Engineer: The target is a bacterial DUF4160 domain-containing protein: MPRISMFFGIVVYMYYDDHKPPHFHASYEGLEAMFDFEGNLIKGFMLIRAQKLIKEWCSLHKKELKENWESARESKPLNWVEPLR

The starting nanobody, numbered sequentially along its chain, is: QVQLVESGGGLVQAGDSLTLSCAASGRISSNYVFGWFRQHPGKEREFVASIRWSDGSTYYADSVKGRFTISRDDVKNMVYLQMNSLKPEDTAVYYCAAQRIVTSPRSTGPDAYWGQGTQVTVSS

The predicted pose of the binder on its target:
């Protein structure tokens, strides 16, 4: 599964053959959840600290997330997204 | 501001079914996710299943997928875990958990609310 970013112990990744609606996955401290591109948790369970960081990161990179989603649907390589600083 | 009380644990035989219940009280809103976790002796808690309160969207750990079902009753503020085809490796203390879905990077509060746990023992 391709990683598309990593910051503060959070690993962000996106599946090529995943289902609608558009989303990404994040893992943190053994927990895993799915998020929309606004950084809202849609499935799974994630500590609030990680949710806050993911939401901030999404606010900066929403366009890049949408581009990666489209690339995944077309089986094209995904791009690394700049980590949250 | 959320309190969680689990019930329904017990001793069962391998292959049996069991339903756990979690009674939630306090301020529960559509921006909460509820989950079940379990803790095997000497190990850290592990995720079992979650349900998003607003629309009932569920997510399952691979080890229980197809055997366990999480559900909710948003009138009674109950969360359930239906456990089918139980195996000895399902033996654990099961905890109900609740957590807000963050709406702002500035959100505050505890990482999660936890119940006291209920023991499930599956004998061979």
């Amino acid at each position: 599964m391709p990683r598309i970013s990593m910051f503060f112990g959070i690993v962000v990744y996106m599946y090529y053959d995943d289902h609608k609606p558009p989303h990404f996955h994040a893992s943190y401290e053994g927990l895993e959840a799915m998020f929309d591109f606004e950084g809202n948790l849609i499935k799974g369970f994630m500590l609030i600290r990680a949710q806050k960081l993911i939401k901030e990161w999404c606010s900066l990179h929403k366009k890049e997330l949408k581009e990666n989603w489209e690339s995944a649907r077309e089986s094209k390589p995904l791009n690394w997204v700049e980590p949250l600083r | 501001q959320v309190q969680l009380v689990e019930s329904g644990g017990g001793l069962v035989q391998a292959g049996d079914s069991l339903t756990l219940s979690c009674a939630a009280s306090g301020r529960i809103s559509s921006n909460y996710v509820f989950g079940w976790f379990r803790q095997h002796p000497g190990k850290e808690r592990e995720f079992v299943a979650s349900i998003r309160w607003s629309d009932g969207s569920t997510y399952y750990a691979d080890s229980v997928k197809g055997r366990f079902t999480i559900s909710r009753d948003d009138v009674k503020n109950m969360v359930y875990l239906q456990m089918n085809s139980l195996k000895p490796e399902d033996t654990a203390v099961y905890y109900c958990a609740a957590q807000r879905i963050v709406t702002s990077p500035r959100s505050t509060g505890p990482d999660a609310y936890w119940g006291q746990g209920t023991q499930v023992t599956v004998s061979s």

Analyst: All structures and outcomes here are computed predictions, untested by experiment.

Engineer: The first round pairs A97Y and I101D in the binder's CDR3. A97 rests against target F45, while I101 only grazes target L41 and Q51. Does binding go down?

Analyst: Yes, it is predicted to drop, and no reliable pose emerges. Tyrosine may crowd F45, or aspartate may put a charge beside greasy L41, but the pair cannot be separated. The starting design remains the parent sequence.

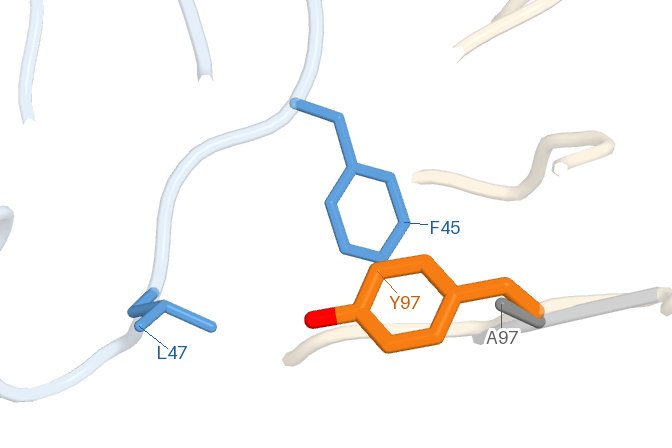
A97Y laid onto the earlier pose near target F45 and L47, with the old side chain gray, the new one orange and target residues blue. Here and below, any dashes link polar atoms that lie close in one sampled model; a bond that most other predictions lack is treated as absent in the text.

Engineer: In CDR2, R52 hydrogen-bonds to the backbone of target L41 and leans on I42. How does R52N stack up against the parent sequence?

Analyst: Ahead on predicted binding. Asparagine hydrogen-bonds to the backbone of target I42 instead. A short amide may meet this strand with less loss of flexibility than a long arginine. R52N joins the parent sequence.

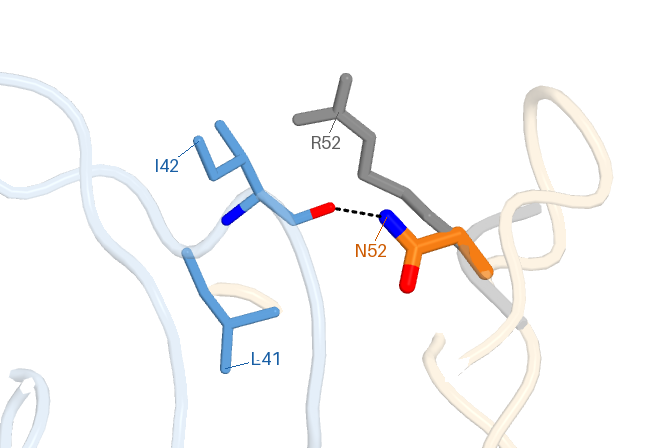
R52N beside target L41 and I42.

Engineer: G35 in CDR1 just brushes target F45. What happens to binding with G35S?

Analyst: It is predicted to fall sharply, with no dependable pose. The absence of a side chain at 35 probably leaves room for the F45 ring.

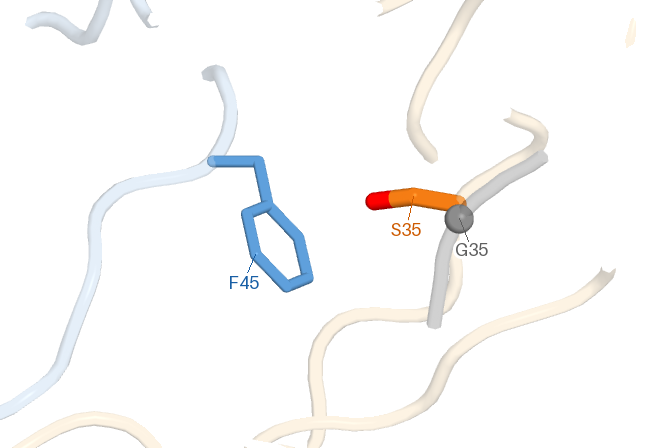
G35S beside target F45.

Engineer: S107 in CDR3 hydrogen-bonds through its backbone to target K52. Which way does binding move with S107W?

Analyst: Downward, in the prediction. Tryptophan keeps that bond and adds packing on target I48, but binder A112 loses touch with target F45. The bulk may nudge the loop away from a more valuable contact.

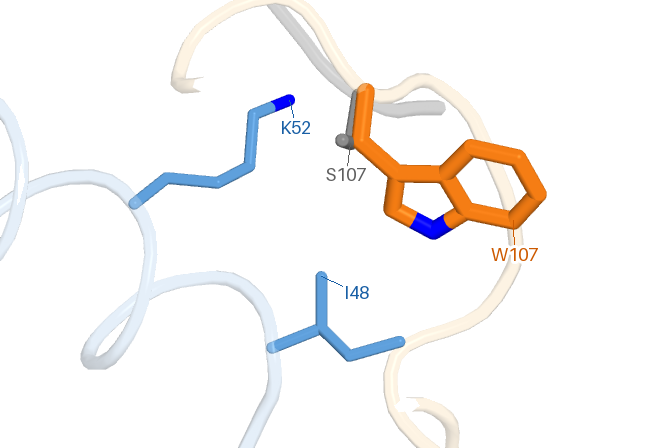
S107W with target I48 and K52.

Engineer: Back at G35, with its faint contact to target F45, is G35Y bad news for binding?

Analyst: Yes, the predicted loss is large, and there is no trustworthy pose. With both serine and tyrosine faring badly, this spot seems to need empty space.

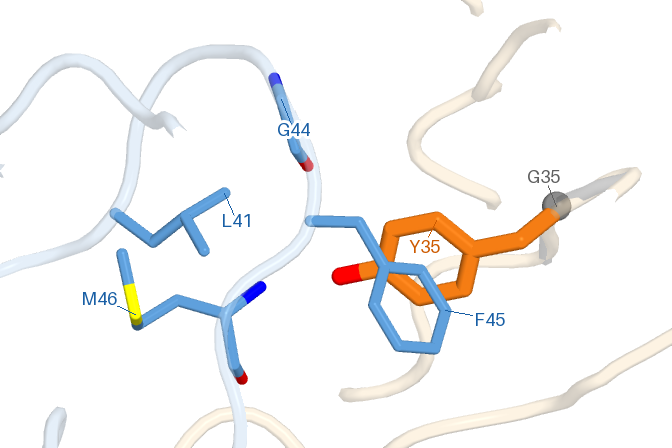
G35Y laid onto the earlier pose among target L41, G44, F45 and M46.

Engineer: Binder N52 bonds to the backbone of target I42, and A97 sits against target F45. Is N52L with A97G favourable or unfavourable?

Analyst: Unfavourable for predicted binding. Leucine cannot make the side-chain hydrogen bond and only skims target L41 and I42, while glycine hardly reaches F45. Binder V33 gains packing on F45, and V102 on target K55, apparently without compensating. Either mutation could be responsible.

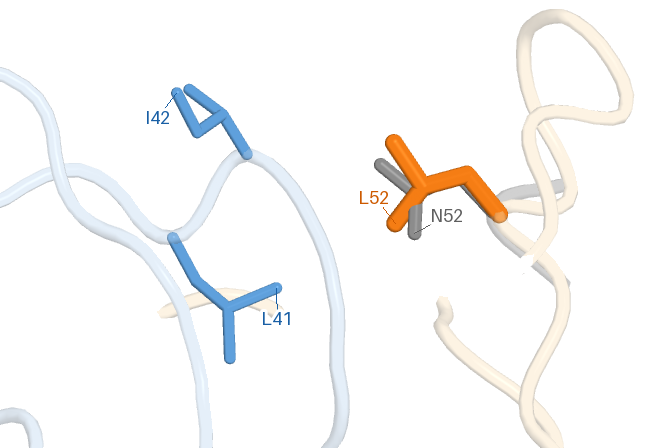
N52L near target L41 and I42.

Engineer: Y59 in CDR2 lies against target K43 and G44. Does Y59A lower binding?

Analyst: Yes, steeply in the model, which finds no convincing pose. The broad ring probably covers the lysine's hydrocarbon stem and the exposed glycine backbone as a methyl group cannot.

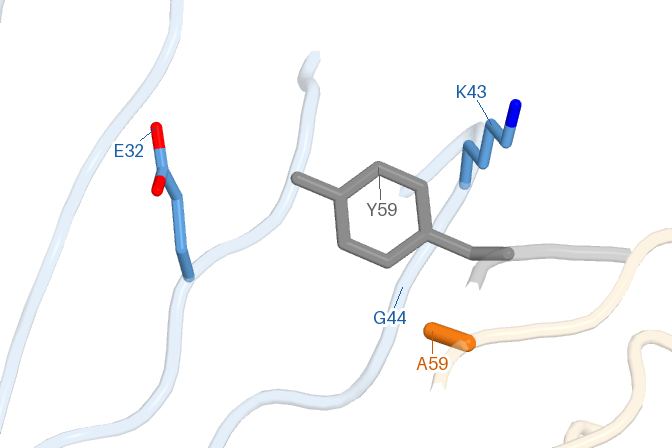
Y59A with target E32, K43 and G44.

Engineer: In the parent sequence, CDR3's D111 packs against target L47 and R49, hydrogen-bonds to the I48 and R49 backbone, and forms a salt bridge with R49. How does D111F compare?

Analyst: Far behind on predicted binding, without a reliable pose. Phenylalanine offers neither hydrogen-bond acceptors nor negative charge, which this start of a target helix likely needs.

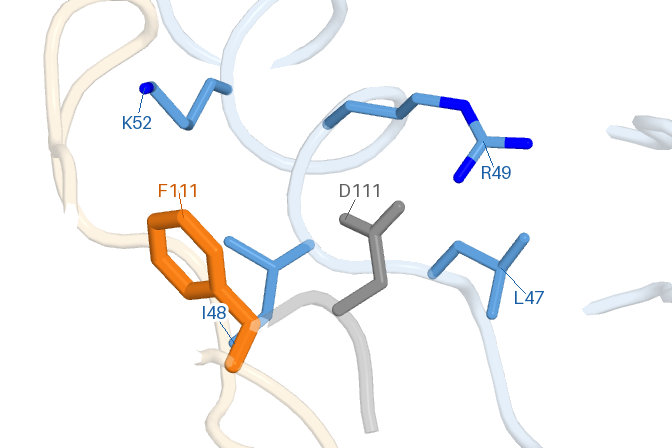
D111F laid onto the earlier pose near target L47, I48, R49 and K52.

Engineer: T58 in CDR2 scarcely meets target K43. What happens with T58L?

Analyst: Predicted binding stays about level. Leucine is just as remote from K43, so it probably has little to grip. Binder D111 loses its bond to the target R49 backbone, at no evident cost. The parent sequence keeps T58.

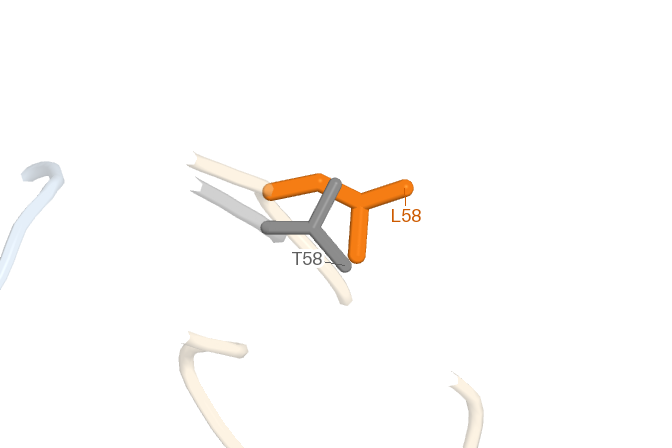
T58L, with no target residue close enough to be drawn.

Engineer: Binder I101 now packs against target L41. Where does I101V take binding?

Analyst: Down, by prediction. Valine only grazes target L41 and Q51, suggesting that isoleucine's extra carbon supplies useful hydrophobic reach.

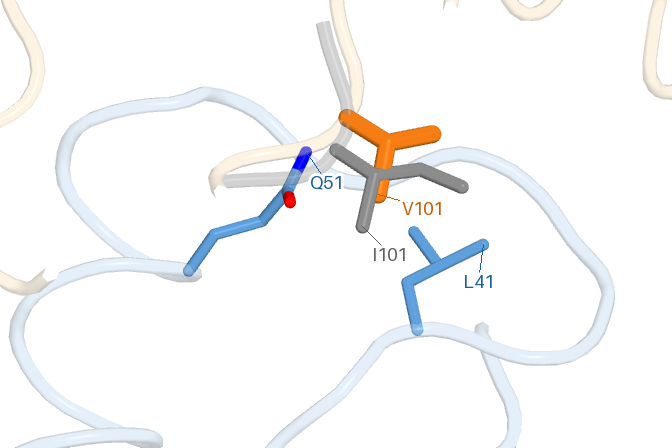
I101V with target L41 and Q51.

Engineer: Take those two binder positions together, T58 at the fringe of target K43 and I101 against L41. Is T58I with I101L bad news?

Analyst: Yes, predicted binding drops heavily and the pose becomes uncertain. Since 58 tolerated leucine, the altered branching at 101 is a plausible suspect, but neither mutation is tested alone.

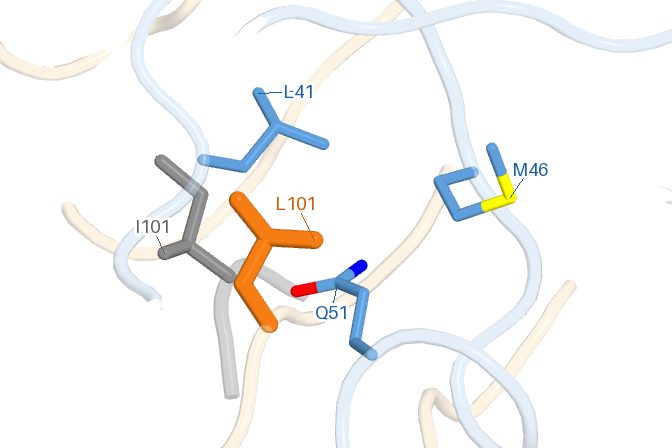
I101L laid onto the earlier pose near target L41, M46 and Q51.

Engineer: In CDR3, P105 touches target K55, and D111 holds target L47, I48 and R49 through packing, hydrogen bonds and its salt bridge. Is P105M with D111E favourable or unfavourable?

Analyst: Favourable, as modelled. Methionine lies along both target K52 and K55. Glutamate keeps the backbone bonds and salt bridge, and packs against L47 and I48. Binder Y59 gains a hydrogen bond to target E32, while A112 loses its F45 contact. Longer side chains may fit the helix better, though the credit cannot be divided. Both enter the parent sequence.

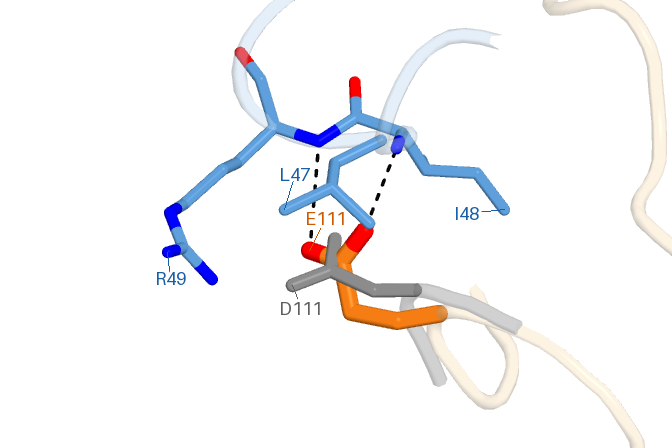
D111E with target L47, I48 and R49.

Engineer: Q99 in CDR3 packs against target F45 and hydrogen-bonds to Q51 and the M46 backbone. Does binding fall with Q99T?

Analyst: No, it is predicted to rise greatly. Threonine keeps the F45 packing and gives up both hydrogen bonds, so the contacts don't explain the gain. Perhaps a compact, branched residue steadies the loop or eases crowding. Q99T is carried forward.

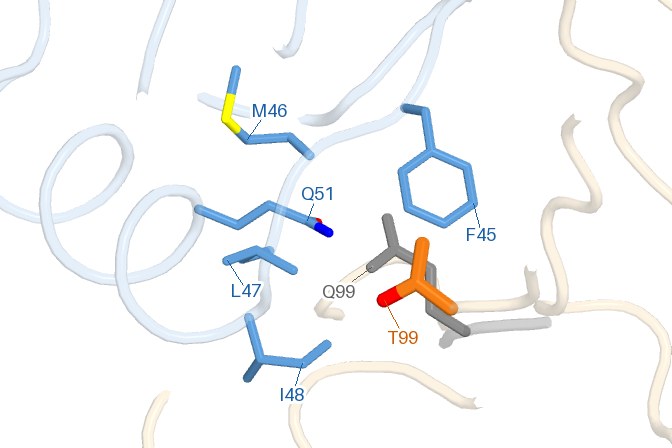
Q99T among target F45, M46, L47, I48 and Q51.

Engineer: In CDR2, S50 touches target G44 and bonds to its backbone, while Y59 now spans target E32, M34, K43 and G44. How does S50N with Y59E stack up?

Analyst: Far behind the parent sequence in the prediction, and the pose shifts. Asparagine touches G44 without the bond, and glutamate retains only K43. The binder also loses F47 against target F45, N52's bond to I42, and S57 against K43. Losing the ring probably hurts, as with Y59A, but S50N may contribute.

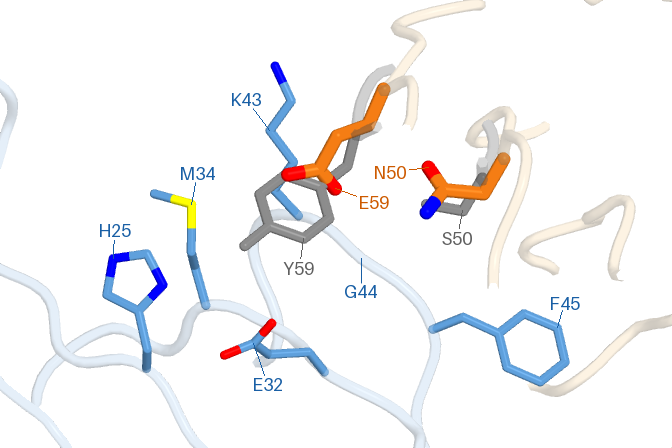
Y59E and S50N with target H25, E32, M34, K43, G44 and F45.

Engineer: R100 in CDR3 packs against target I48, and its backbone bonds to target Q51. What happens with R100G?

Analyst: Binding is expected to decline. The backbone bond survives, but the I48 packing goes. Arginine's stem likely serves as a hydrophobic surface, and glycine may also loosen the loop.

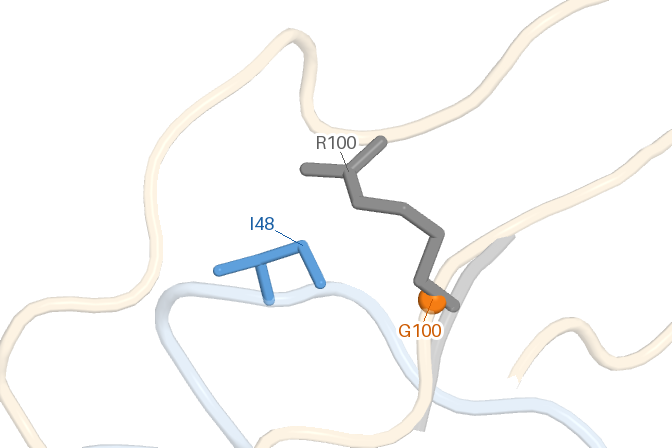
R100G beside target I48.

Engineer: In CDR3, P110 lightly brushes target I48. E111 packs against target L47, I48 and R49 and bonds to the backbone of the latter two. Which way does P110Y with E111I move binding?

Analyst: Sharply downward, by prediction. Tyrosine still only brushes I48, and isoleucine keeps just a faint touch on L47. Losing the acid is the likely cause, echoing D111F, though replacing proline could also matter.

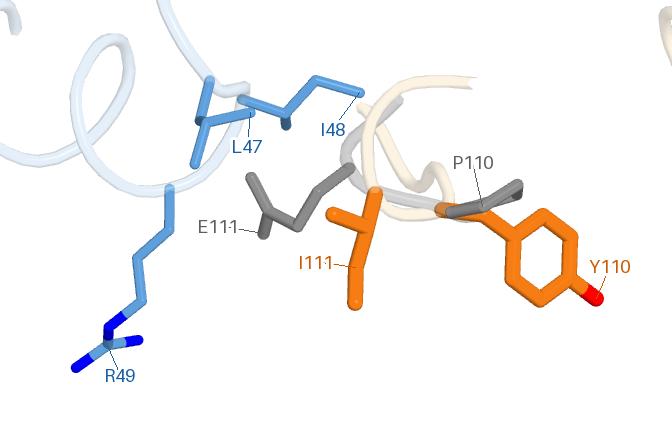
E111I and P110Y with target L47, I48 and R49.

Engineer: Which design is best overall?

Analyst: The one carrying R52N, Q99T, P105M and D111E. It is predicted to bind far better than the start, with a confidently modelled interface: QVQLVESGGGLVQAGDSLTLSCAASGRISSNYVFGWFRQHPGKEREFVASINWSDGSTYYADSVKGRFTISRDDVKNMVYLQMNSLKPEDTAVYYCAATRIVTSMRSTGPEAYWGQGTQVTVSS

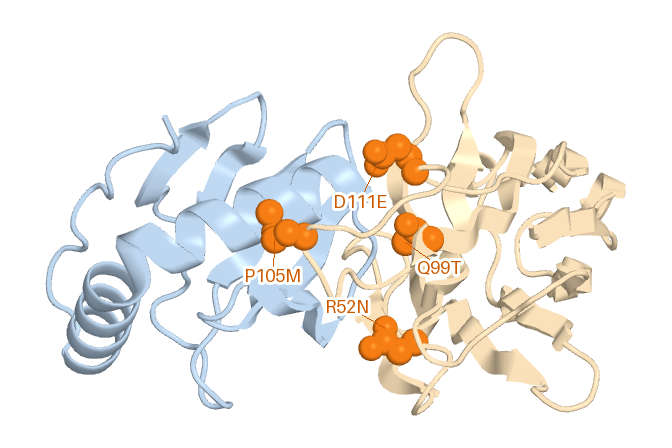
The final complex, with the target pale blue, the binder pale orange and side chains that differ from the start as orange spheres.

Engineer: What does this target want from a binder?

Analyst: The predictions favour a close-fitting pocket for target F45, lined by the binder's framework F37 and F47 and CDR3's A97, T99 and A112, with glycine at 35 leaving room.

Along target I42 to G44, they favour small polar side chains that bond to backbone, as binder N52 and S50 do, beside an aromatic ring at 59. Target L41 appears best served by isoleucine at 101.

At the target helix, they favour an acid at binder 111 for the I48 and R49 backbone. Side chains with hydrocarbon surface, as in binder R100, V102 and M105, cover target I48, K52 and K55, while the loop's backbone bonds to Q51 and K52.

They argue against adding a side chain at 35, tryptophan at 107, hydrophobic replacements at 111, and trimming 59, 100 or 101. Extra hydrogen bonds are no guarantee either, since threonine at 99 is favoured over a glutamine that makes more of them.